# A nanobody against a LuxR-related regulator from Streptomyces

The target is a LuxR C-terminal-related transcriptional regulator from Streptomyces, possibly just one domain of the full protein. Its site combines short helical stretches with neighboring loops, and mixes nonpolar patches with charged side chains and exposed backbone.

Target sequence: MPARPGPAASHPTPAQVKIVGKLAQGLSTSKAAAELGLSEGTVANQMSHGNRRAGVRHRHALVHACYVTEQLPRPEPTASPPGGIDDTETKILWSLALDGTYAEIAQHCGLPHDAMKKRIRALRARWGAEHDPHLIALGWMFGVLDGSYGTGGDQVA

Starting nanobody (VHH): DVQLVESGGGVVQPGGSLRLSCVASGYTSSIYSIGWYRQAPGKEREKVAHIVLGSLTGYADSAKGRFTISRDESKNTVYLQMNSLRPEDTAAYYCRAVLRGSRKDYWGQGTLVTVSS

This is the structural model for those sequences.
């Protein structure tokens, strides 16, 4: 009889992690498929199954979760964010990483919905982010995001 | 607000096992991460294991292969099965939840685990 899946069944597959890694590099889904020797349909299926298994609402949050759980190697911060980052943008970035909806982000940051979206667009443009998954990876590369949730209660292993 | 109540701590001999439970109540949004932290006397609090987005698990190196985190969503309960316990696992163990969309977090009161020969 097949064993019932345990906590190990909750992890993305190695194939899903490879795709997430390509998105974190800024590649489009089609470019990630080409580099991995997969069809775009296969990539779409793998990402859909990965999101469903993790309960992820957004692909960019899967990037963060893979860094937090070390399914992907965490980037070492090597540079300051281009043009800096203010407290409001930091809150927005963390809310995105933590799989927040735009409504939740707007409420958390105390911003009208359109103003929040404008700030995200400006941040992506300033950092050269190709899409939101890449924005999250850049957040790690610039040392804005990390595995501590910023509360001081974590000790990074 | 979220309340977390830990249980299952106690005294056990080296090589023994314990199962910790964390019952969550009162939370108003989806949990992003829920997991276990520990603090030994004179040490900083450290992550032991966590579940991220309901399904992704991560473990500290000291816990890998010996501890298993699991979740029963129907009971709003997270478990830490601790096997092959060692004296250095002696600590207060705390449950922590971090909410989706914010870094707002909640901690339980802790449950004491003592591993002694």
């Amino acid at each position: 009889m097949p064993a019932r899946p345990g906590p190990a069944a909750s992890h993305p597959t190695p194939a899903q992690v490879k795709i997430v890694g390509k998105l974190a590099q800024g590649l489009s889904t089609s470019k990630a498929a080409a580099e991995l020797g997969l069809s775009e349909g296969t990539v779409a299926n793998q990402m859909s199954h990965g999101n469903r298994r993790a309960g992820v609402r957004h692909r960019h949050a899967l990037v963060h979760a893979c860094y937090v759980t070390e399914q992907l190697p965490r980037p070492e911060p090597t540079a300051s964010p281009p043009g800096g980052i203010d407290d409001t943008e930091t809150k927005i970035l963390w809310s995105l990483a933590l799989d927040g909806t735009y409504a939740e982000i707007a409420q958390h940051c105390g911003l009208p919905h359109d103003a929040m979206k404008k700030r995200i667009r400006a941040l992506r443009a300033r950092w050269g982010a190709e899409h939101d998954p890449h924005l999250i990876a850049l957040g790690w590369m610039f040392g804005v995001l990390d595995g501590s949730y910023g509360t001081g209660g974590d000790q990074v292993a | 607000d979220v309340q977390l109540v830990e249980s299952g701590g106690g005294v056990v001999q080296p090589g023994g096992s314990l199962r910790l439970s964390c019952v969550a109540s009162g939370y108003t949004s989806s949990i992003y991460s829920i997991g276990w932290y520990r603090q030994a006397p004179g040490k900083e609090r450290e992550k032991v294991a966590h579940i991220v987005l309901g399904s992704l698990t991560g473990y500290a190196d000291s816990a890998k292969g010996r501890f298993t985190i699991s979740r029963d969503e129907s009971k709003n309960t997270v478990y830490l099965q601790m096997n092959s316990l060692r004296p250095e696992d002696t600590a207060a163990y705390y449950c922590r939840a971090v909410l989706r969309g914010s870094r707002k977090d909640y901690w339980g009161q802790g449950t004491l685990v003592t591993v002694s020969s």

Residues are numbered sequentially along each chain, without an antibody numbering scheme. All structures and effects are computed, not measured, and come from comparing how favorably predicted interfaces are rated.

At the start, the binder's CDR2 loop lies against target P12, A54, A65 and T69. Its CDR1 touches target L98 and Y149, while CDR3 reaches along the surface from target W94 to H108. Each variant is built on and compared with the best design so far, called the reference. Replacements always name binder residues.

## CDR1 and the edges of the neighboring loops

The first variant is Y32->F/V98->I. In CDR1, Y32 rests on target L98 and Y149, and V98 in CDR3 also touches target Y149. The pair is predicted to be beneficial and becomes the reference. F32 keeps the old contacts and adds target H64 and D99, while I98 stays on target Y149. Losing the hydroxyl may let the ring settle into a largely nonpolar patch, though the larger I98 could also contribute.

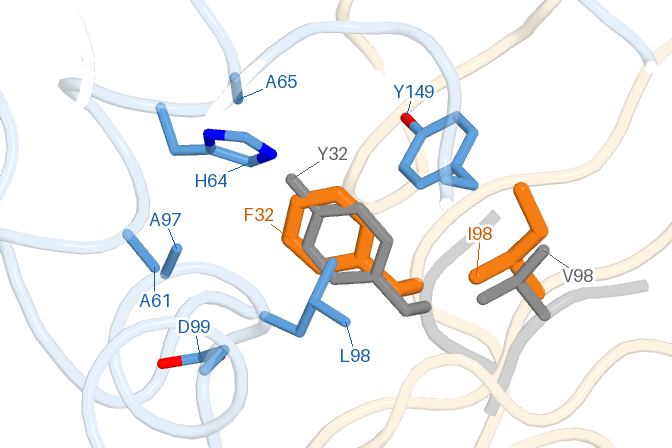
Y32->F/V98->I near target H64, L98, D99 and Y149, with old side chains gray, new ones orange and target residues blue. The close-ups each come from a single predicted structure, whose polar contacts are dashed; the text follows the consensus of the predictions, so the two can differ.

S55->L/G58->Y alters CDR2, where S55 lies against target S10 and hydrogen-bonds to its backbone, and G58 only grazes target T69. The predicted effect is neutral, so the reference stays. The pose shifts: L55 contacts target S10 and A54, and Y58 reaches target T69, E70 and T151. The added packing may be offset by losing the serine's hydrogen bond and F32's contacts with target D99 and Y149.

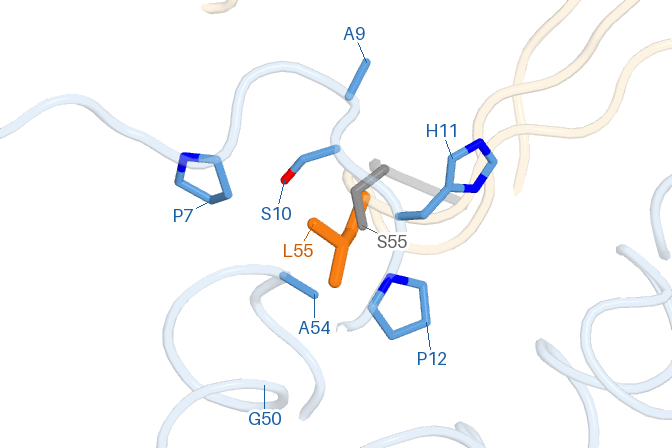
S55->L beside target A9, S10, H11 and A54.

## CDR3 and the surface around target S95 and D99

R100->K/G101->L changes the middle of CDR3. R100 forms a salt bridge with target D99 and a hydrogen bond to the backbone of target G55, close to the like charge of target R57. G101 uses its backbone to hydrogen-bond with target S95 and L98. This variant is predicted to be strongly deleterious. K100 retains only the unfavorable proximity to target R57. L101 touches target S95 and E104 and makes a backbone hydrogen bond to target H108, but the original bonds are gone. Keeping a positive charge is apparently not enough to preserve this network.

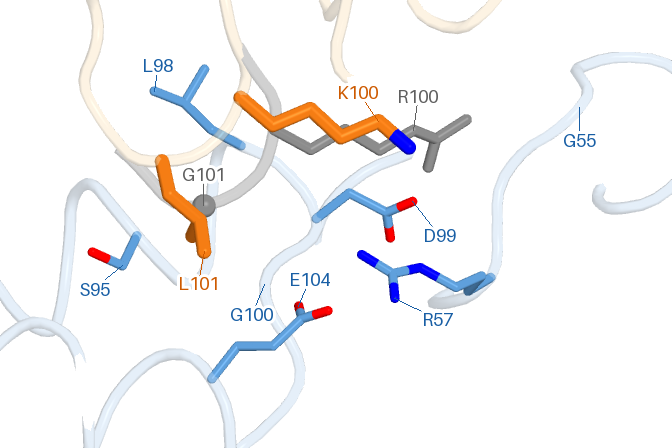
R100->K/G101->L among target G55, R57, S95, L98, D99 and E104.

In R96->T/R100->H, the same salt-bridging R100 is replaced together with R96, which brushes the target loop around S148 and Y149. The prediction is deleterious. T96 has no steady contact, the pose moves, and H100 hydrogen-bonds to target R57 and D99. A shorter, mostly uncharged histidine may be a poor substitute for the salt bridge, although the lost reach at position 96 could matter too.

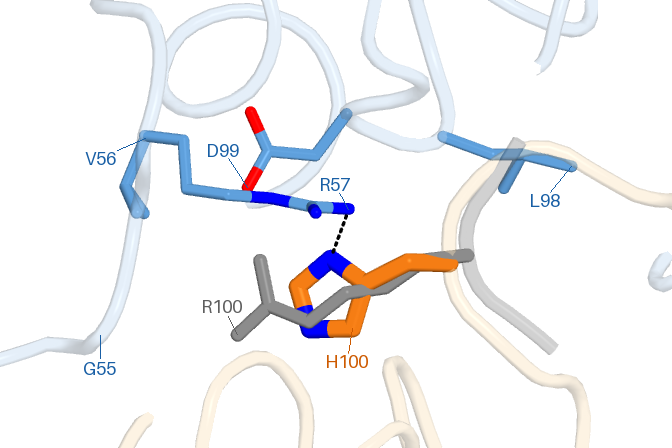
R100->H near target G55, R57 and D99.

V52->L/G101->Y enlarges both V52, which sits on target A65 and T69, and the backbone-bonded G101. Together they are predicted to be strongly deleterious. No reliable binding pose emerges, so there are no new contacts to interpret. Crowding at either position is plausible.

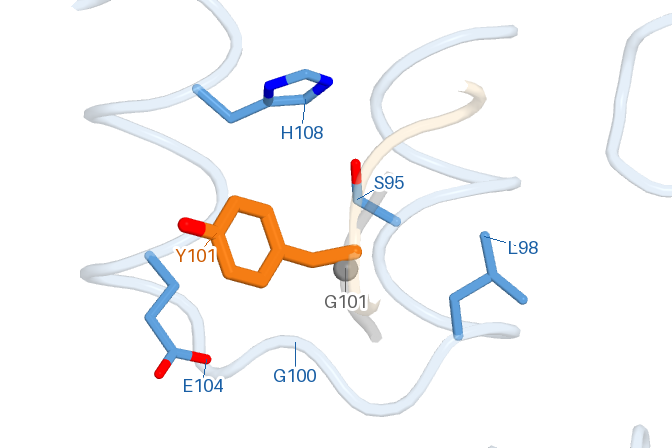
G101->Y with target S95, L98, G100, E104 and H108.

Next comes L99->E/S102->T. L99 makes only glancing contact with target L98, and S102 leans on target H108. These replacements are predicted to be beneficial, and both enter the reference. Their own contacts hardly change, but binder R100 now lies against target R57 and D99, and framework K47 hydrogen-bonds to the backbone of target G147. The gain may be indirect, through the way the loop sits.

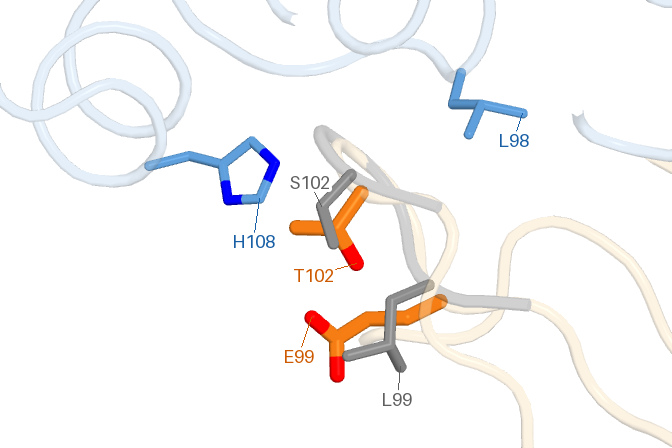
L99->E/S102->T beside target L98 and H108.

E99->I/T102->W revisits these positions, with E99 skimming target L98 and T102 against target H108. The pair is predicted to be neutral and is not kept. I99 and W102 touch the same partners. The recently gained K47 and R100 contacts disappear, while binder R96 gains a hydrogen bond to target T151. Such different side chains giving similar results suggests that both positions are tolerant.

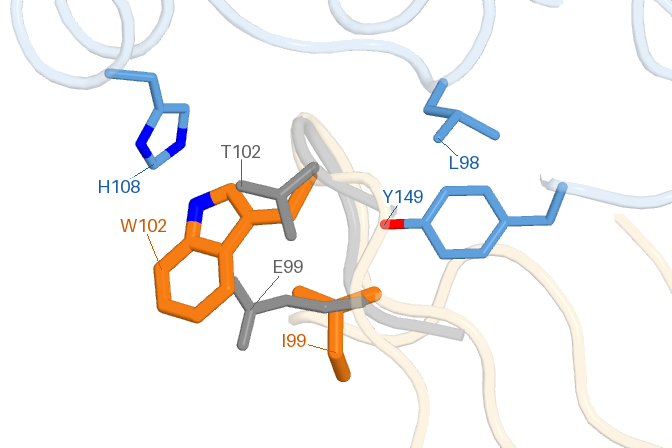
E99->I/T102->W near target L98, H108 and Y149.

G101->N/R103->K replaces the glycine bonded to target S95 and L98, along with R103, which lies on target W94, Y149 and G150. A beneficial effect is predicted, making this the new reference. N101 preserves the backbone bonds, adds hydrogen bonds to target S95 and the backbone of E104, and fits against target G100 and E104. K103 contacts target W94, L98 and Y149. Position 101 seems to have room for a compact polar side chain that finds partners, which leucine and tyrosine are not, but the lysine may share the credit.

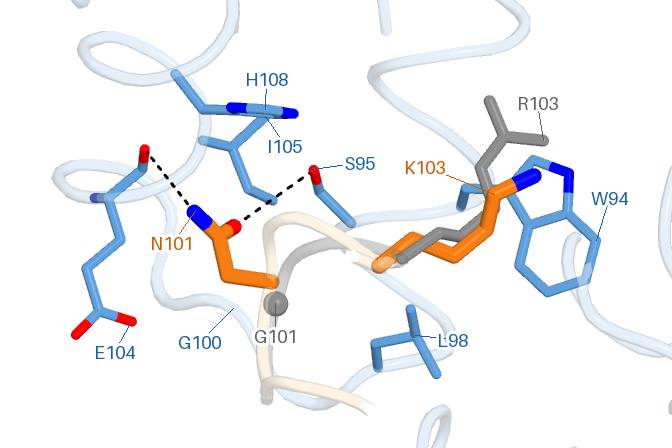
G101->N/R103->K among target W94, S95, L98, G100 and E104.

## CDR2 and its flanks

S30->V/G58->S involves S30 in CDR1, which has no steady target contact, and G58, which just reaches target T69. The variant is predicted to be strongly deleterious. V30 still makes no steady contact, and S58 only skims target V68 and T69. Elsewhere, binder K47, H50 and L56 lose their contacts with target G147, V68 and C66, respectively. The contacts at the replaced positions do not explain so large an effect.

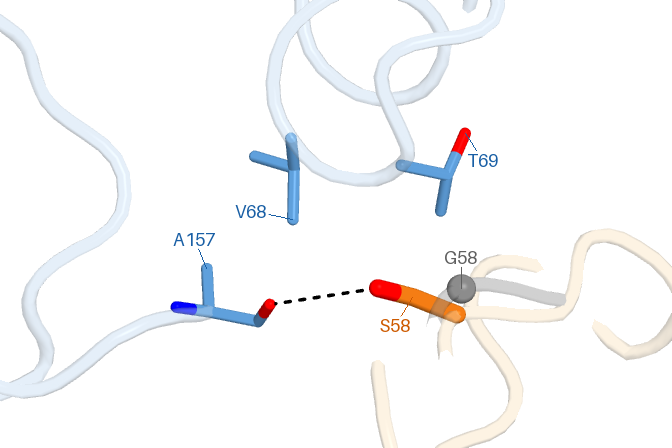
G58->S near target V68 and T69.

In V52->A/S55->R, V52 starts on target A65 and T69, while S55 touches target S10 and hydrogen-bonds to the backbone of target R53. The predicted result is strongly deleterious, with no dependable pose. Alanine may leave a gap against the helix, and arginine would bring bulk and positive charge close to target R52 and R53.

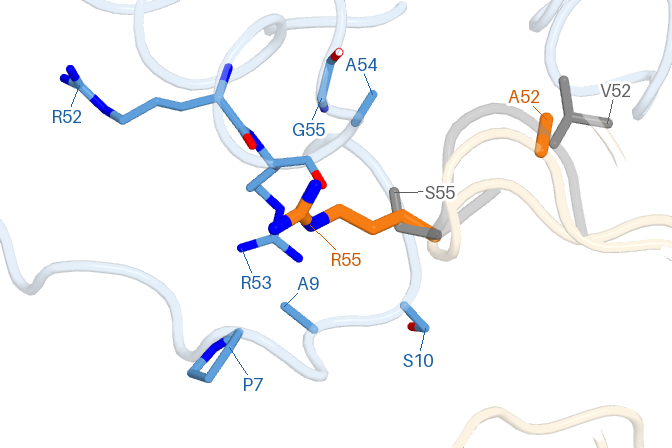
V52->A/S55->R overlaid on the reference's pose, near target S10, R52, R53 and A54.

S33->L/G58->S pairs S33, which now has no steady target contact, with the glycine at the edge of target T69. This combination is predicted to be strongly deleterious, and the binder cannot be placed with confidence. The recurrence of S58 casts suspicion on it. Yet tyrosine was tolerated there in another pairing, so glycine does not appear essential, and L33 may be responsible.

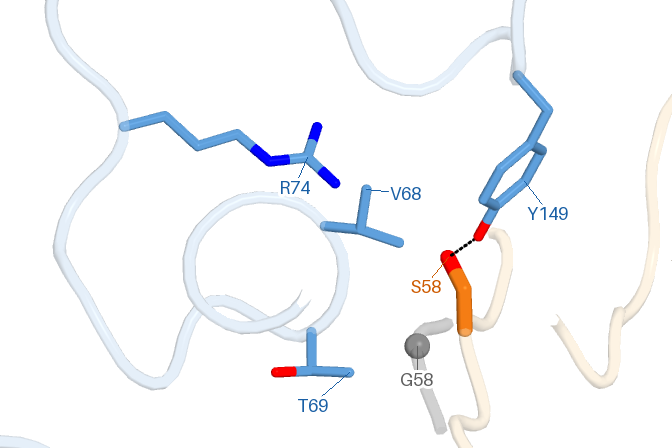
G58->S with target V68, T69, R74 and Y149.

L53->G/N101->G removes two side chains. L53 covers target A54, V56 and A65, and N101 hydrogen-bonds around target S95, L98 and E104. Their removal is predicted to be deleterious. G53 barely reaches target A54, G55 and V56, and G101 keeps only its backbone bonds. Binder G54 gains a backbone hydrogen bond to target A54, which apparently cannot make up for the lost packing and polar contacts.

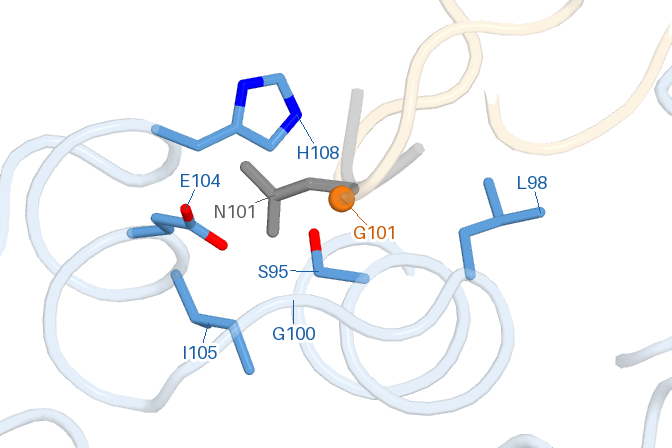
N101->G beside target S95, L98, G100 and E104.

## The patch around target H64, A65 and L98

F32->M/G58->S exchanges the ring lying on target H64, L98 and D99, and again alters the glycine near target T69. The outcome is predicted to be strongly deleterious, without a trustworthy pose. Flexible methionine may not reproduce a flat ring's fit, but S58 has accompanied large losses before, so the cause is uncertain.

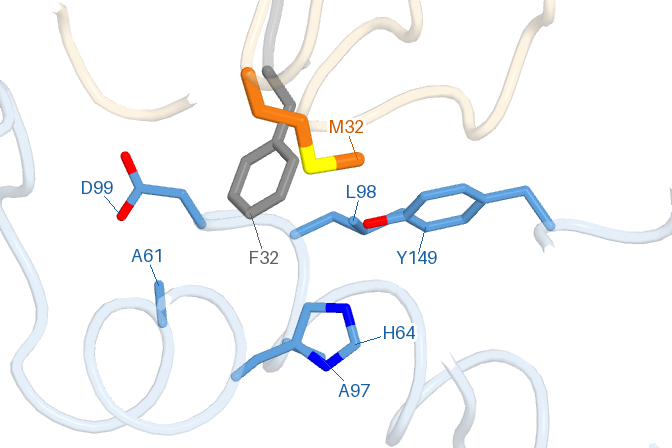
F32->M overlaid on the reference's pose, among target H64, L98, D99 and Y149.

L53->Y/L56->V changes the CDR2 leucines. L53 rests on target A54, V56 and A65. L56 nestles among target P12, A54, A65, C66 and T69, with a backbone hydrogen bond to target S10. The replacements are predicted to be strongly deleterious and yield no convincing pose. Tyrosine may be too large for its space and valine too short for its own, even though both can make nonpolar contacts.

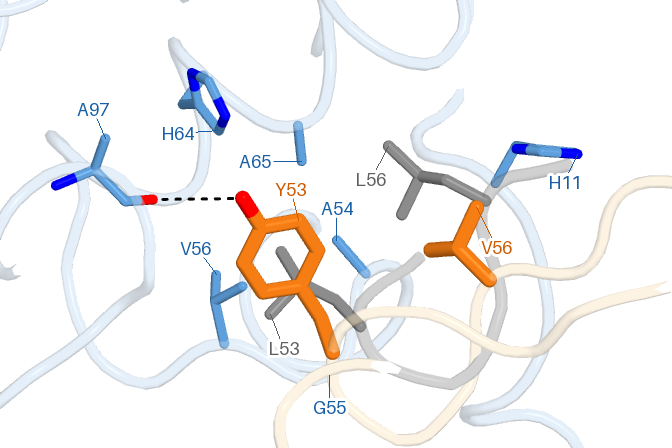
L53->Y/L56->V near target H11, A54, V56, H64 and A65.

With V52->W/T102->S, the affected contacts are V52 on target A65 and T69, and T102 on target H108. A strongly deleterious effect is predicted, and the pose is unresolved. Since serine at 102 was compatible with earlier poses, tryptophan is the likelier cause. Smaller and larger residues at 52 have all accompanied loss of the pose, suggesting a close fit for valine.

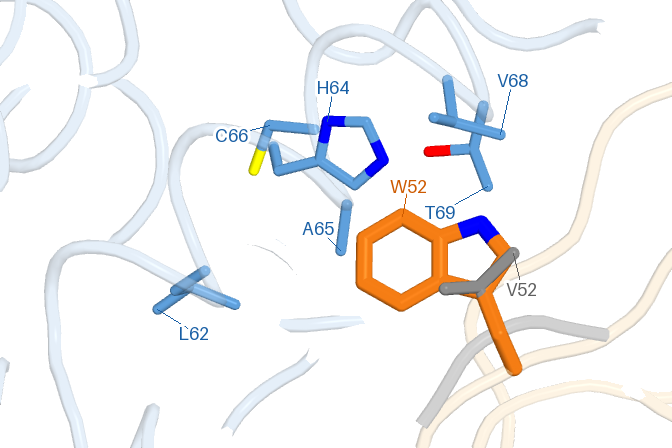
V52->W overlaid on the reference's pose, against target H64, A65, V68 and T69.

F32->I/L53->N alters both the ring on target H64, L98 and D99 and the leucine on target A54, V56 and A65. It is predicted to be strongly deleterious, leaving no credible pose. Isoleucine lacks the ring's broad face, and asparagine would put a polar amide against nonpolar side chains. Either could disrupt the fit.

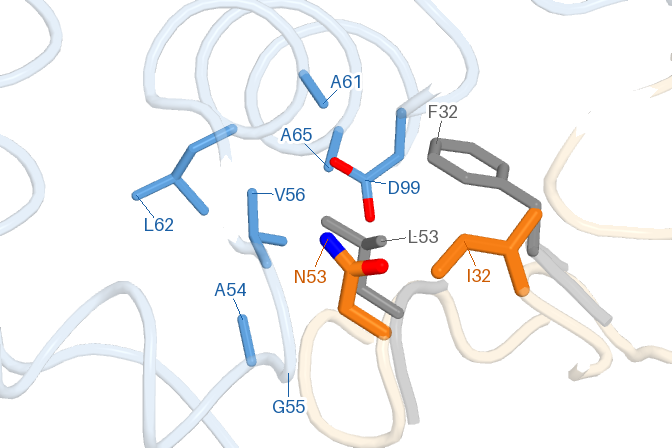
F32->I/L53->N overlaid on the reference's pose, near target A54, V56, A65 and D99.

F32->D/I98->Q replaces that same ring and I98, which lies on target Y149. The prediction is strongly deleterious, again with no reliable placement. Both replacements remove nonpolar surface, and aspartate would probably put a negative charge beside target D99.

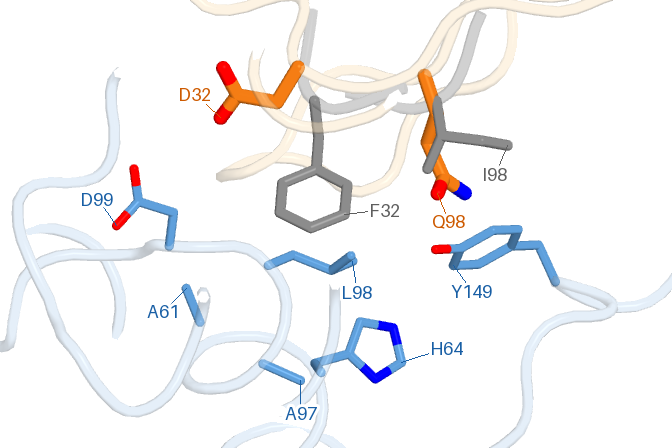
F32->D/I98->Q overlaid on the reference's pose, among target H64, L98, D99 and Y149.

## The whole interface

The best design carries Y32->F/V98->I/L99->E/G101->N/S102->T/R103->K. Its modelled interface is confident and is predicted to be far better than the starting one.

Final nanobody: DVQLVESGGGVVQPGGSLRLSCVASGYTSSIFSIGWYRQAPGKEREKVAHIVLGSLTGYADSAKGRFTISRDESKNTVYLQMNSLRPEDTAAYYCRAIERNTKKDYWGQGTLVTVSS

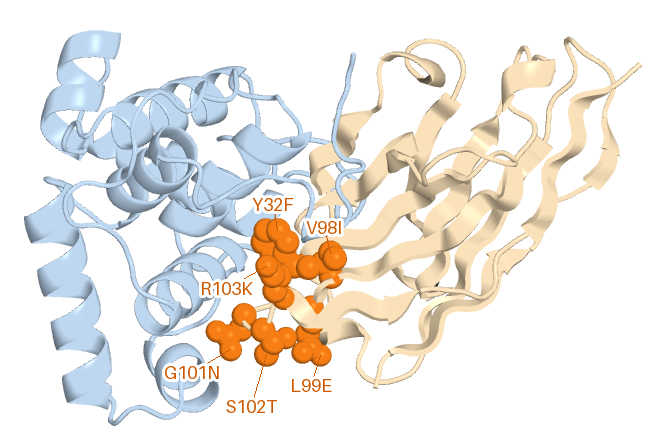
The whole final complex, with the target pale blue, the binder pale orange and side chains that differ from the start as orange spheres.

Because every variant changes two residues, preferences at single positions remain inferences. The predictions favor a closely fitted nonpolar center: an aromatic ring, preferably phenylalanine, at binder position 32 against target H64 and L98, and binder V52, L53 and L56 around target A54, A65 and T69. Nonpolar I98 on the binder suits target Y149.

In CDR3, they favor R100 for its salt bridges to target D99 and, in the final model, E104. They also favor a compact polar residue such as N101, which keeps the backbone bonds to target S95 and L98 while adding its own. Long side chains fit at the margin, with binder K103 across target W94, L98 and Y149, and binder R96 reaching the backbone of target S148 and Y149. Binder positions 99 and 102 appear more forgiving.

The predictions argue against resizing binder V52 or the CDR2 leucines, putting polar or charged groups in the nonpolar center, giving up R100, and placing bulky hydrophobic residues at 101. Serine at 58 also warrants caution, since every variant containing it is predicted to be much worse.